The target is large ribosomal subunit protein uL24 from Gammaproteobacteria.

Target sequence: MRKIRQEDQVIVIAGRDKGKRGEVVRVLDDDRLVVAGVNLVKKHQRANPQANQQGGILEREAPIHVSNVAIYNEESDRPDRVGIRVEDGRRVRYFKSDGSLVDGE

Starting nanobody, numbered sequentially along its chain: EVQLVESGGGLVQPGGSLRLSCTTSTSLFNFIVMGWYRQAPGKQRELVASILLGGATKYADSMKGRFTISRDNARNTVFLEMNNLTTEDTAVYYCNAYDMAPSGETSDYWGQGTQVTVSS

The predicted pose of the binder on its target:
Amino acid sequence: MRKIRQEDQVIVIAGRDKGKRGEVVRVLDDDRLVVAGVNLVKKHQRANPQANQQGGILEREAPIHVSNVAIYNEESDRPDRVGIRVEDGRRVRYFKSDGSLVDGE
Amino acid sequence: EVQLVESGGGLVQPGGSLRLSCTTSTSLFNFIVMGWYRQAPGKQRELVASILLGGATKYADSMKGRFTISRDNARNTVFLEMNNLTTEDTAVYYCNAYDMAPSGETSDYWGQGTQVTVSS
């Protein structure tokens, strides 16, 4: 069971984007994430005159390593850590700081 | 040796306003979250407002619309503007600085507090 999953709210805890929040858009196989609004890099776009499209520089989210983010605990308004425990025969994710469920039930 | 120094507390009449300041001894960029908490006599310390290093803010439900948290990174100072105060806002207000390292280790620093008293 992954600790950080698609659609989680996370906050960057290291690097140039430290302190930015975002939703996890995609989880990659190599312990990297794509997080909305985080780790923006410039990407050129080729002009396409037939589509009346002007070329230029766009910003796109590049992957960021999972160790550079933490789950965001909205109740405490700070980064937290994810634990996994068994409740009623099922694995559930919980916020380590207060034991509440990450996924809410 | 991180130090947080609050100022701006005092006595104010109901309906009045105060601006609290918290100055840190190091760069605000060292802390992922800055916050204001308060503790009334006989009660638990509670969050009033927080501001992330990235600029996003959050307020406890009872403070929405009355209080504003902001930061001045150049002066290493966080502010709490408090408007339309009531006697229920009487408390010691504490500045908090919080960080989490990639290792999972946390840092949690508190100021000494500044008294806010709302009474007629």

All structures and outcomes here are computed rather than measured, with each effect judged by comparing predicted interfaces.

## Candidate 1

Q: What does leucine in place of Pro102, in the binder's CDR3, do?

A: The candidate is predicted to bind better than the starting design. Proline rests against target Ala14, while leucine also reaches Ile13, probably covering more nonpolar surface. This becomes the template, the design on which further substitutions are made.

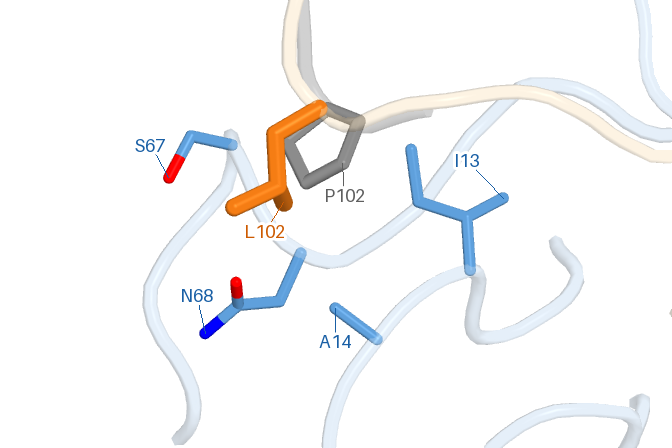
Leucine (orange) in place of Pro102 (gray), with target Ile13 and Ala14 (blue). These views use one predicted model apiece and draw its polar contacts as dashes; some don't hold up in repeat predictions, and the text doesn't count them.

## Candidate 2

Q: How does valine in place of Leu52, in CDR2, compare with the template?

A: It is predicted to bind worse. Valine keeps leucine's contacts with target Ile11 and Tyr72 but loses Arg21, plausibly because it is shorter. A new hydrogen bond from binder Tyr98 to the backbone of target Pro79 apparently does not compensate, and Leu52 stays.

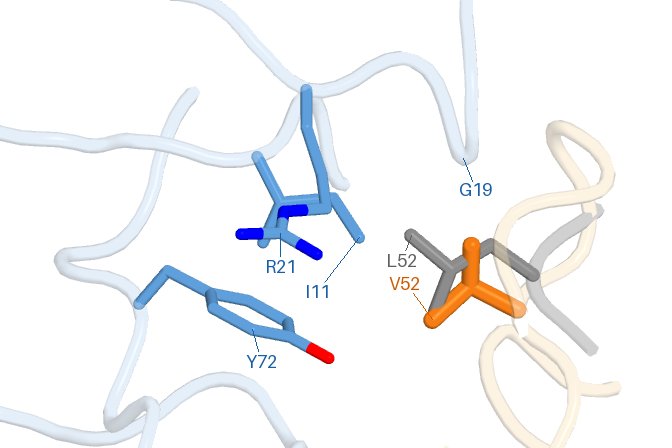
Valine in place of Leu52, with target Ile11, Arg21 and Tyr72.

## Candidate 3

Q: What follows from threonine in place of Ile32 in CDR1 and phenylalanine in place of Tyr98 in CDR3?

A: Predicted binding is better, and both substitutions join the template. Isoleucine touches target Ile11, Ile13, Gly19 and Pro79, whereas the smaller threonine keeps only Pro79. Phenylalanine lies against target Arg78 and Pro79 as tyrosine does, suggesting that the hydroxyl is dispensable. Binder Ser50 also gains contact with target Asp77. Neither substitution can be credited alone.

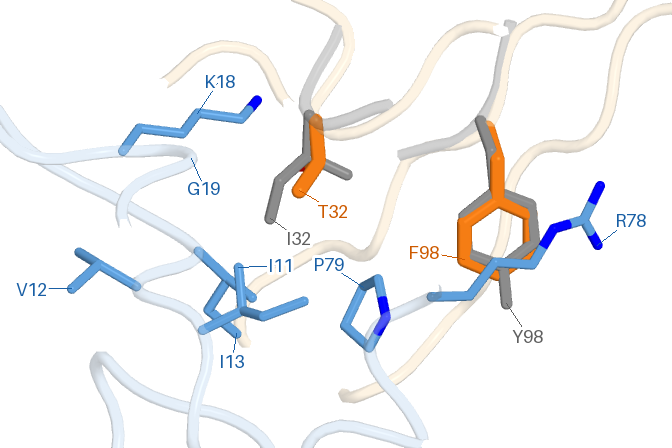
Threonine in place of Ile32 and phenylalanine in place of Tyr98, with target Ile13, Arg78 and Pro79.

## Candidate 4

Q: What about arginine in place of Leu53 in CDR2, with serine in place of Gly104 in CDR3?

A: This pair is predicted to bind far worse and is dropped. In the template, Leu53 leans on target Lys18 and Gly104 grazes target Arg81. The candidate cannot be placed reliably, so repulsion between the new arginine and Lys18 is only a possibility.

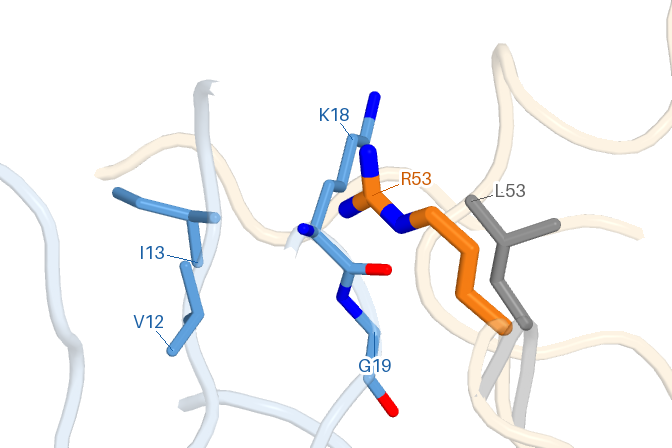
Arginine in place of Leu53, overlaid on the template's pose near target Lys18.

## Candidate 5

Q: How does CDR3 fare with tyrosine in place of Asn96 and isoleucine in place of Leu102?

A: Binding is predicted to be far worse, so the template stands. Asn96's hydrogen bond to target Arg78 goes, as does Leu102's packing against target Ile13 and Ala14. The binder shifts, with tyrosine skimming target Leu58 and Arg60 and isoleucine forming a backbone hydrogen bond with target Asp29. The bulky ring may not fit the original arrangement.

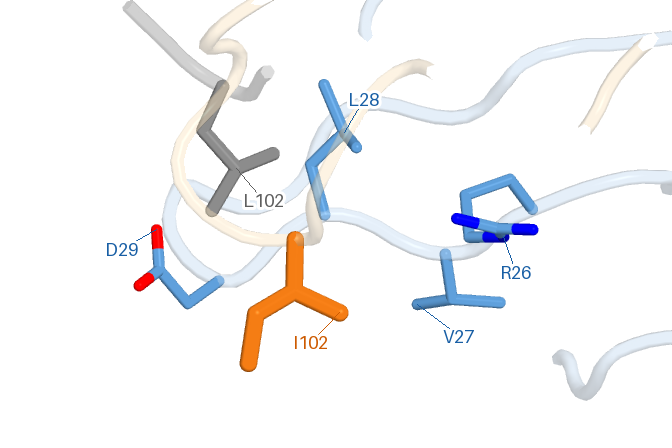
Isoleucine in place of Leu102 near target Asp29, with the template overlaid on the candidate's pose.

## Candidate 6

Q: What happens with lysine in place of Leu53 and, in CDR3, valine in place of Met100?

A: The candidate is predicted to bind far worse and is set aside. Leucine's contact with target Lys18 and methionine's with Ile13, Pro79, Asp80 and Arg81 give way to a different pose. There, valine meets target Arg26 and Val34, and lysine sits near the like-charged Arg26. Lost reach and added charge could both contribute.

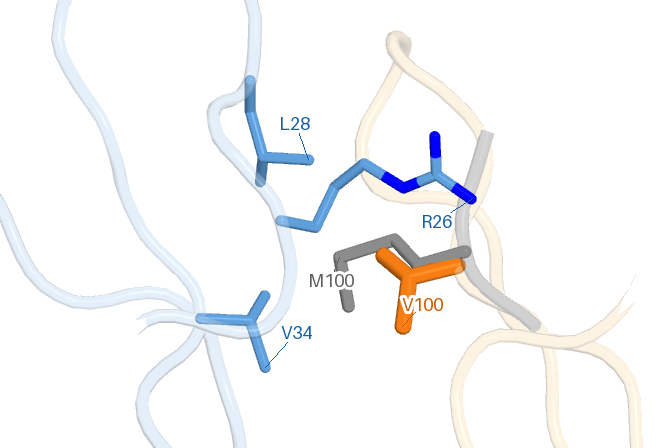
Valine in place of Met100 near target Arg26 and Val34, with the template overlaid on the candidate's pose.

## Candidate 7

Q: What is the effect of glutamate in place of Phe98 and tyrosine in place of Asp108, both in CDR3?

A: Much worse binding is predicted, and neither is kept. Both original residues engage target Arg78, the ring by packing and the aspartate through a salt bridge. Losing that grip may explain why the binder settles elsewhere, with glutamate pairing with target Arg60 and tyrosine hydrogen bonding to target Lys43.

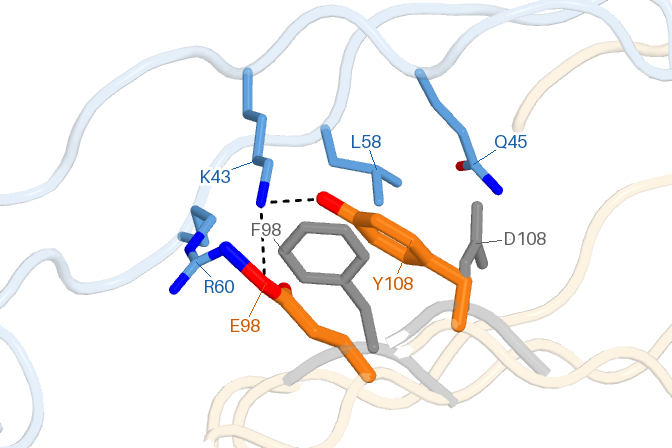
Glutamate in place of Phe98 and tyrosine in place of Asp108 near target Lys43 and Arg60, with the template overlaid.

## Candidate 8

Q: What does threonine in place of Val33, in CDR1, do?

A: It is predicted to bind far worse, leaving the template unchanged. Valine sits against target Arg78, and no dependable pose emerges with threonine. The two are similar in shape, so added polarity may be costly in this template, though no contact confirms it.

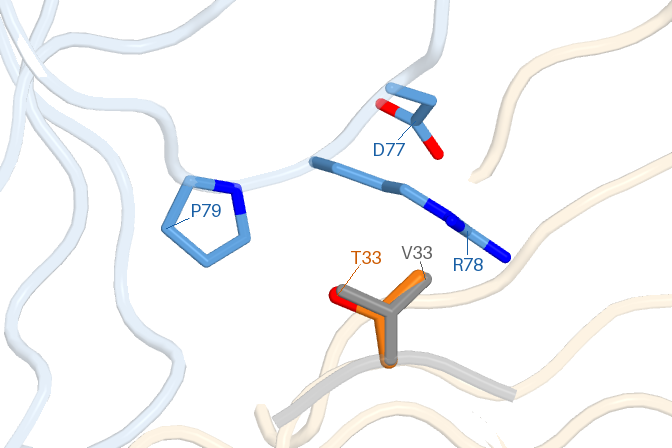
Threonine in place of Val33, overlaid on the template's pose near target Asp77 and Arg78.

## Candidate 9

Q: How do glutamine in place of Gly54, in CDR2, and arginine in place of Met100 fare?

A: Predicted binding is far worse, and both are discarded. Gly54 makes a backbone hydrogen bond with target Gly19, and Met100 lies against a patch that includes target Arg81. The new pose is uncertain, but glutamine might crowd the first site and arginine bring repulsion to the second.

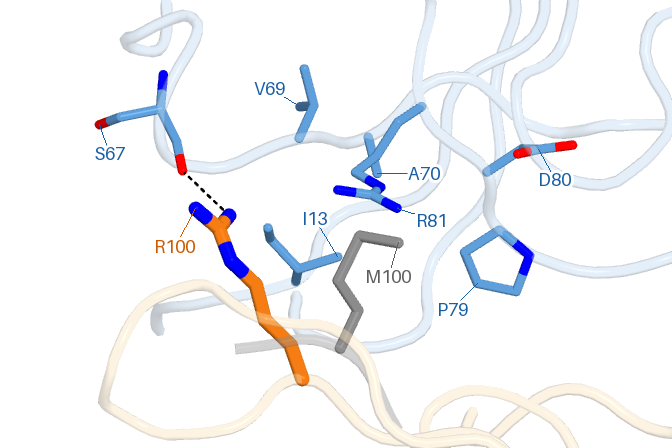
Arginine in place of Met100, with target Ile13, Pro79, Asp80 and Arg81.

## Candidate 10

Q: What comes of methionine in place of Phe98 and alanine in place of Met100?

A: The result is predicted to bind much worse and is not retained. It lacks the ring against target Arg78 and Pro79, along with the long side chain reaching target Ile13 and Arg81. Reduced packing is a likely cause, although there is no trustworthy pose to inspect.

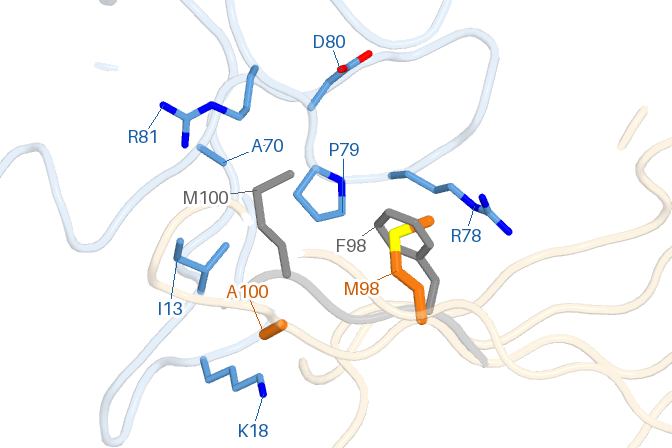
Methionine in place of Phe98 and alanine in place of Met100, overlaid on the template's pose near target Arg78 and Pro79.

## Candidate 11

Q: What about tryptophan in place of Thr32 with tyrosine in place of Leu53?

A: The prediction is for far worse binding, so the template stays. Thr32 touches target Pro79, and Leu53 touches target Lys18. Large rings may overfill these spaces, but the candidate's position is too uncertain to show it.

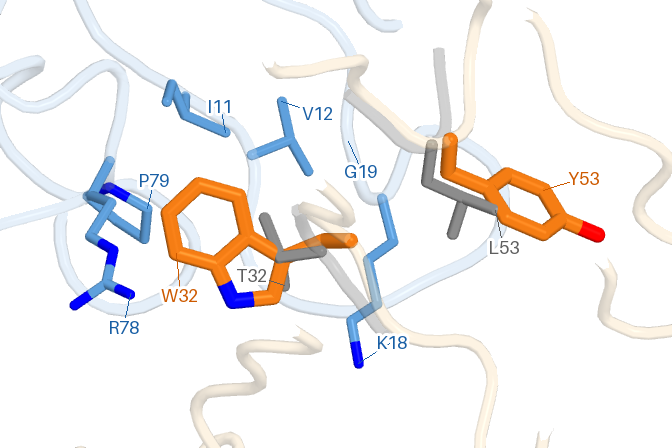
Tryptophan in place of Thr32 and tyrosine in place of Leu53, overlaid on the template's pose near target Lys18 and Pro79.

## Candidate 12

Q: How does the binder respond to glutamate in place of Asn96 and isoleucine in place of Phe98?

A: It is predicted to bind far worse, and neither carries forward. Glutamate could in principle pair with target Arg78, yet no reliable pose appears. That arginine may need the particular geometry of Asn96's hydrogen bond, Phe98's flat ring, or both.

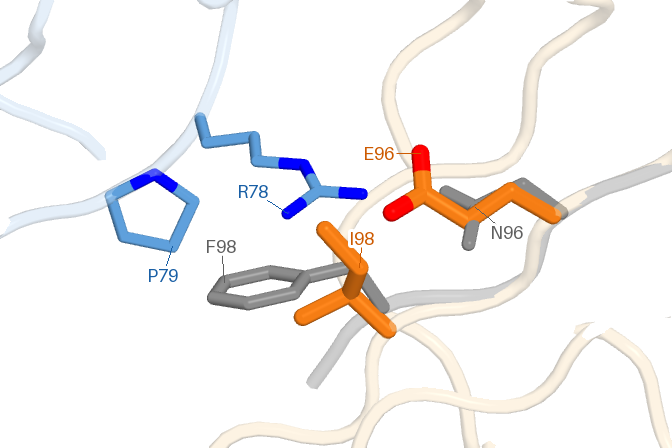
Glutamate in place of Asn96 and isoleucine in place of Phe98, overlaid on the template's pose near target Arg78 and Pro79.

## Candidate 13

Q: What changes with glutamate in place of Gly54?

A: Worse binding is predicted, so glycine remains. Glutamate touches target Gly19 and Lys20, but the backbone hydrogen bond to Gly19 disappears, and binder Leu52 loses target Ile11 and Arg21. A side chain here seems to hinder CDR2's close approach.

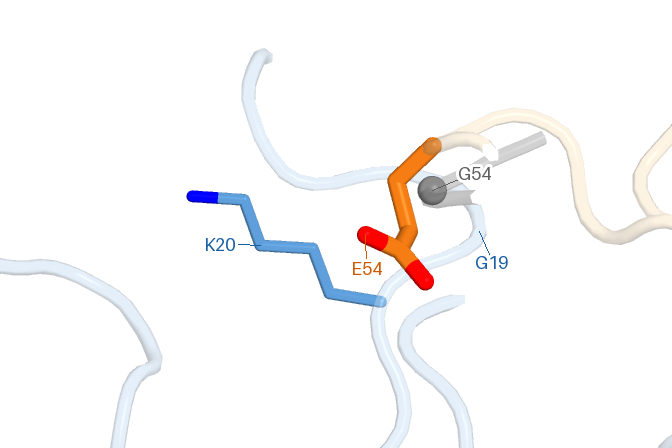
Glutamate in place of Gly54, with target Gly19 and Lys20.

## Candidate 14

Q: What results from threonine in place of Asn30 in CDR1 and lysine in place of Ser50 in CDR2?

A: This candidate is predicted to bind far worse and is dropped. Threonine preserves the backbone hydrogen bond to target Lys18. Lysine trades serine's hydrogen bond with target Asp77 for one to the Ser76 backbone, the pose shifts, and binder Lys58 loses its bond to target Glu74. Lysine may be too long here.

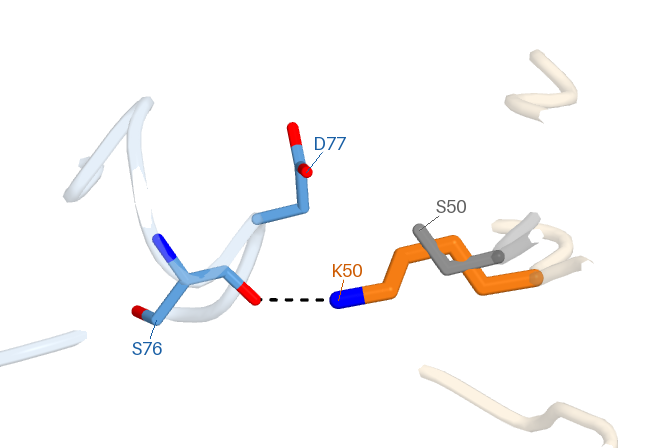
Lysine in place of Ser50, with target Ser76 and Asp77.

## Candidate 15

Q: What does aspartate in place of Gly104 do?

A: Predicted binding becomes far worse, and glycine stays. Where glycine only brushes target Arg81, aspartate packs against it and forms a salt bridge. These contacts look favorable and do not explain the result.

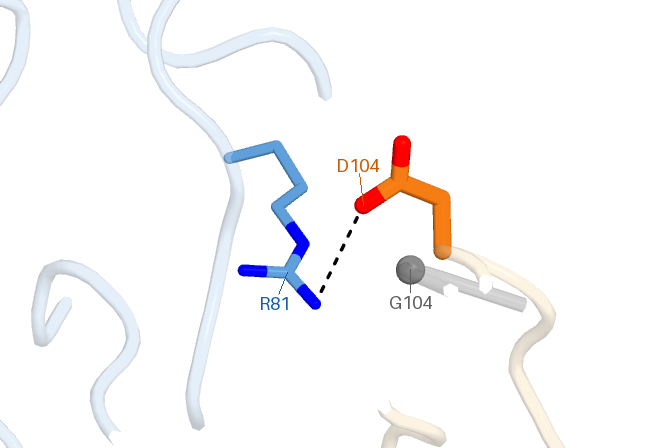
Aspartate in place of Gly104, with target Arg81.

## Candidate 16

Q: How do serine in place of Thr32 and leucine in place of Phe98 compare with the template?

A: The pair is predicted to bind much worse and is not adopted. Both original residues touch target Pro79, and Phe98 also meets target Arg78. No convincing pose emerges, perhaps because losing a methyl group and a ring leaves too little packing.

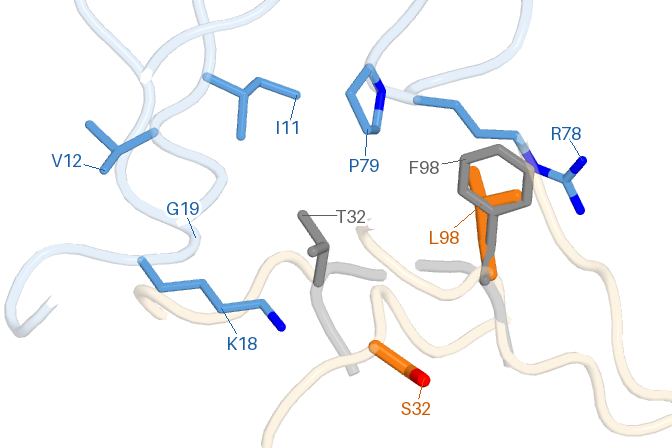
Serine in place of Thr32 and leucine in place of Phe98, overlaid on the template's pose near target Arg78 and Pro79.

## Candidate 17

Q: What happens in CDR3 with phenylalanine in place of Asp99 and arginine in place of Leu102?

A: Far worse binding is predicted, and the template holds. Phenylalanine gives up aspartate's salt bridge to target Lys18 without finding a steady partner, and binder Asn30 also loses its bond to Lys18. Arginine keeps target Ala14 but exchanges Ile13 for hydrogen bonds to Ser67 and Asn68, which apparently cannot offset the losses.

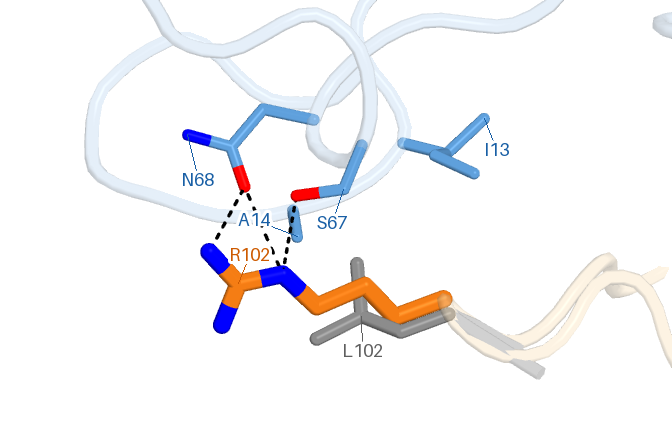
Arginine in place of Leu102, with target Ile13, Ala14, Ser67 and Asn68.

## Candidate 18

Q: What follows from alanine in place of Phe29 together with threonine in place of Val33, both in CDR1?

A: The candidate is predicted to bind better, and both substitutions are kept. Threonine retains valine's contact with target Arg78 and adds a hydrogen bond to the Asp77 backbone. Alanine grazes target Lys18, where phenylalanine has no steady target contact. Binder Thr32 and Leu52 gain contacts with target Lys18 and Asp77, respectively. Since Thr33 alone is predicted to bind far worse, Ala29 may let the loop accommodate it, though Ala29 is never tested alone.

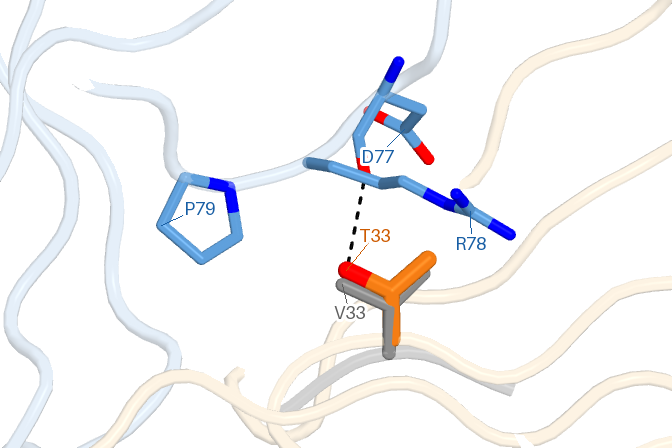
Threonine in place of Val33, with target Asp77, Arg78 and Pro79.

## What the predictions favor

Candidate 18 is the best design overall and is predicted to bind far better than the start. It carries Ala29, Thr32, Thr33, Phe98 and Leu102.

Final sequence: EVQLVESGGGLVQPGGSLRLSCTTSTSLANFTTMGWYRQAPGKQRELVASILLGGATKYADSMKGRFTISRDNARNTVFLEMNNLTTEDTAVYYCNAFDMALSGETSDYWGQGTQVTVSS

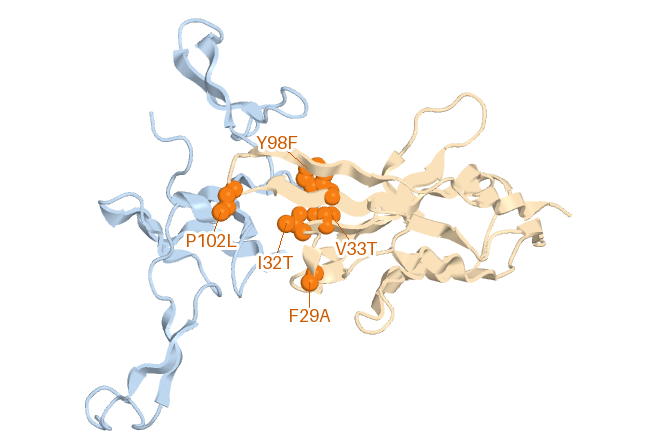
The final complex, with the target pale blue, the binder pale orange and the substituted side chains as orange spheres.

The predictions favor a binder that surrounds target Arg78 and Pro79 with an aromatic ring at 98, a hydrogen-bonding Asn96 and an acidic Asp108. Small hydroxyl-bearing residues suit target Asp77: Ser50 and, when accompanied by Ala29, Thr33. Long nonpolar side chains at binder positions 52, 100 and 102 cover target Ile11, Ile13 and Ala14. Binder Leu53 and Asp99 hold target Lys18, while Gly54 allows a backbone hydrogen bond with target Gly19.

The predictions disfavor valine at binder position 52 and acidic residues at 54 or 104. Paired substitutions also argue, less decisively, against positive charge at 53, shortening Met100 and removing the ring at 98.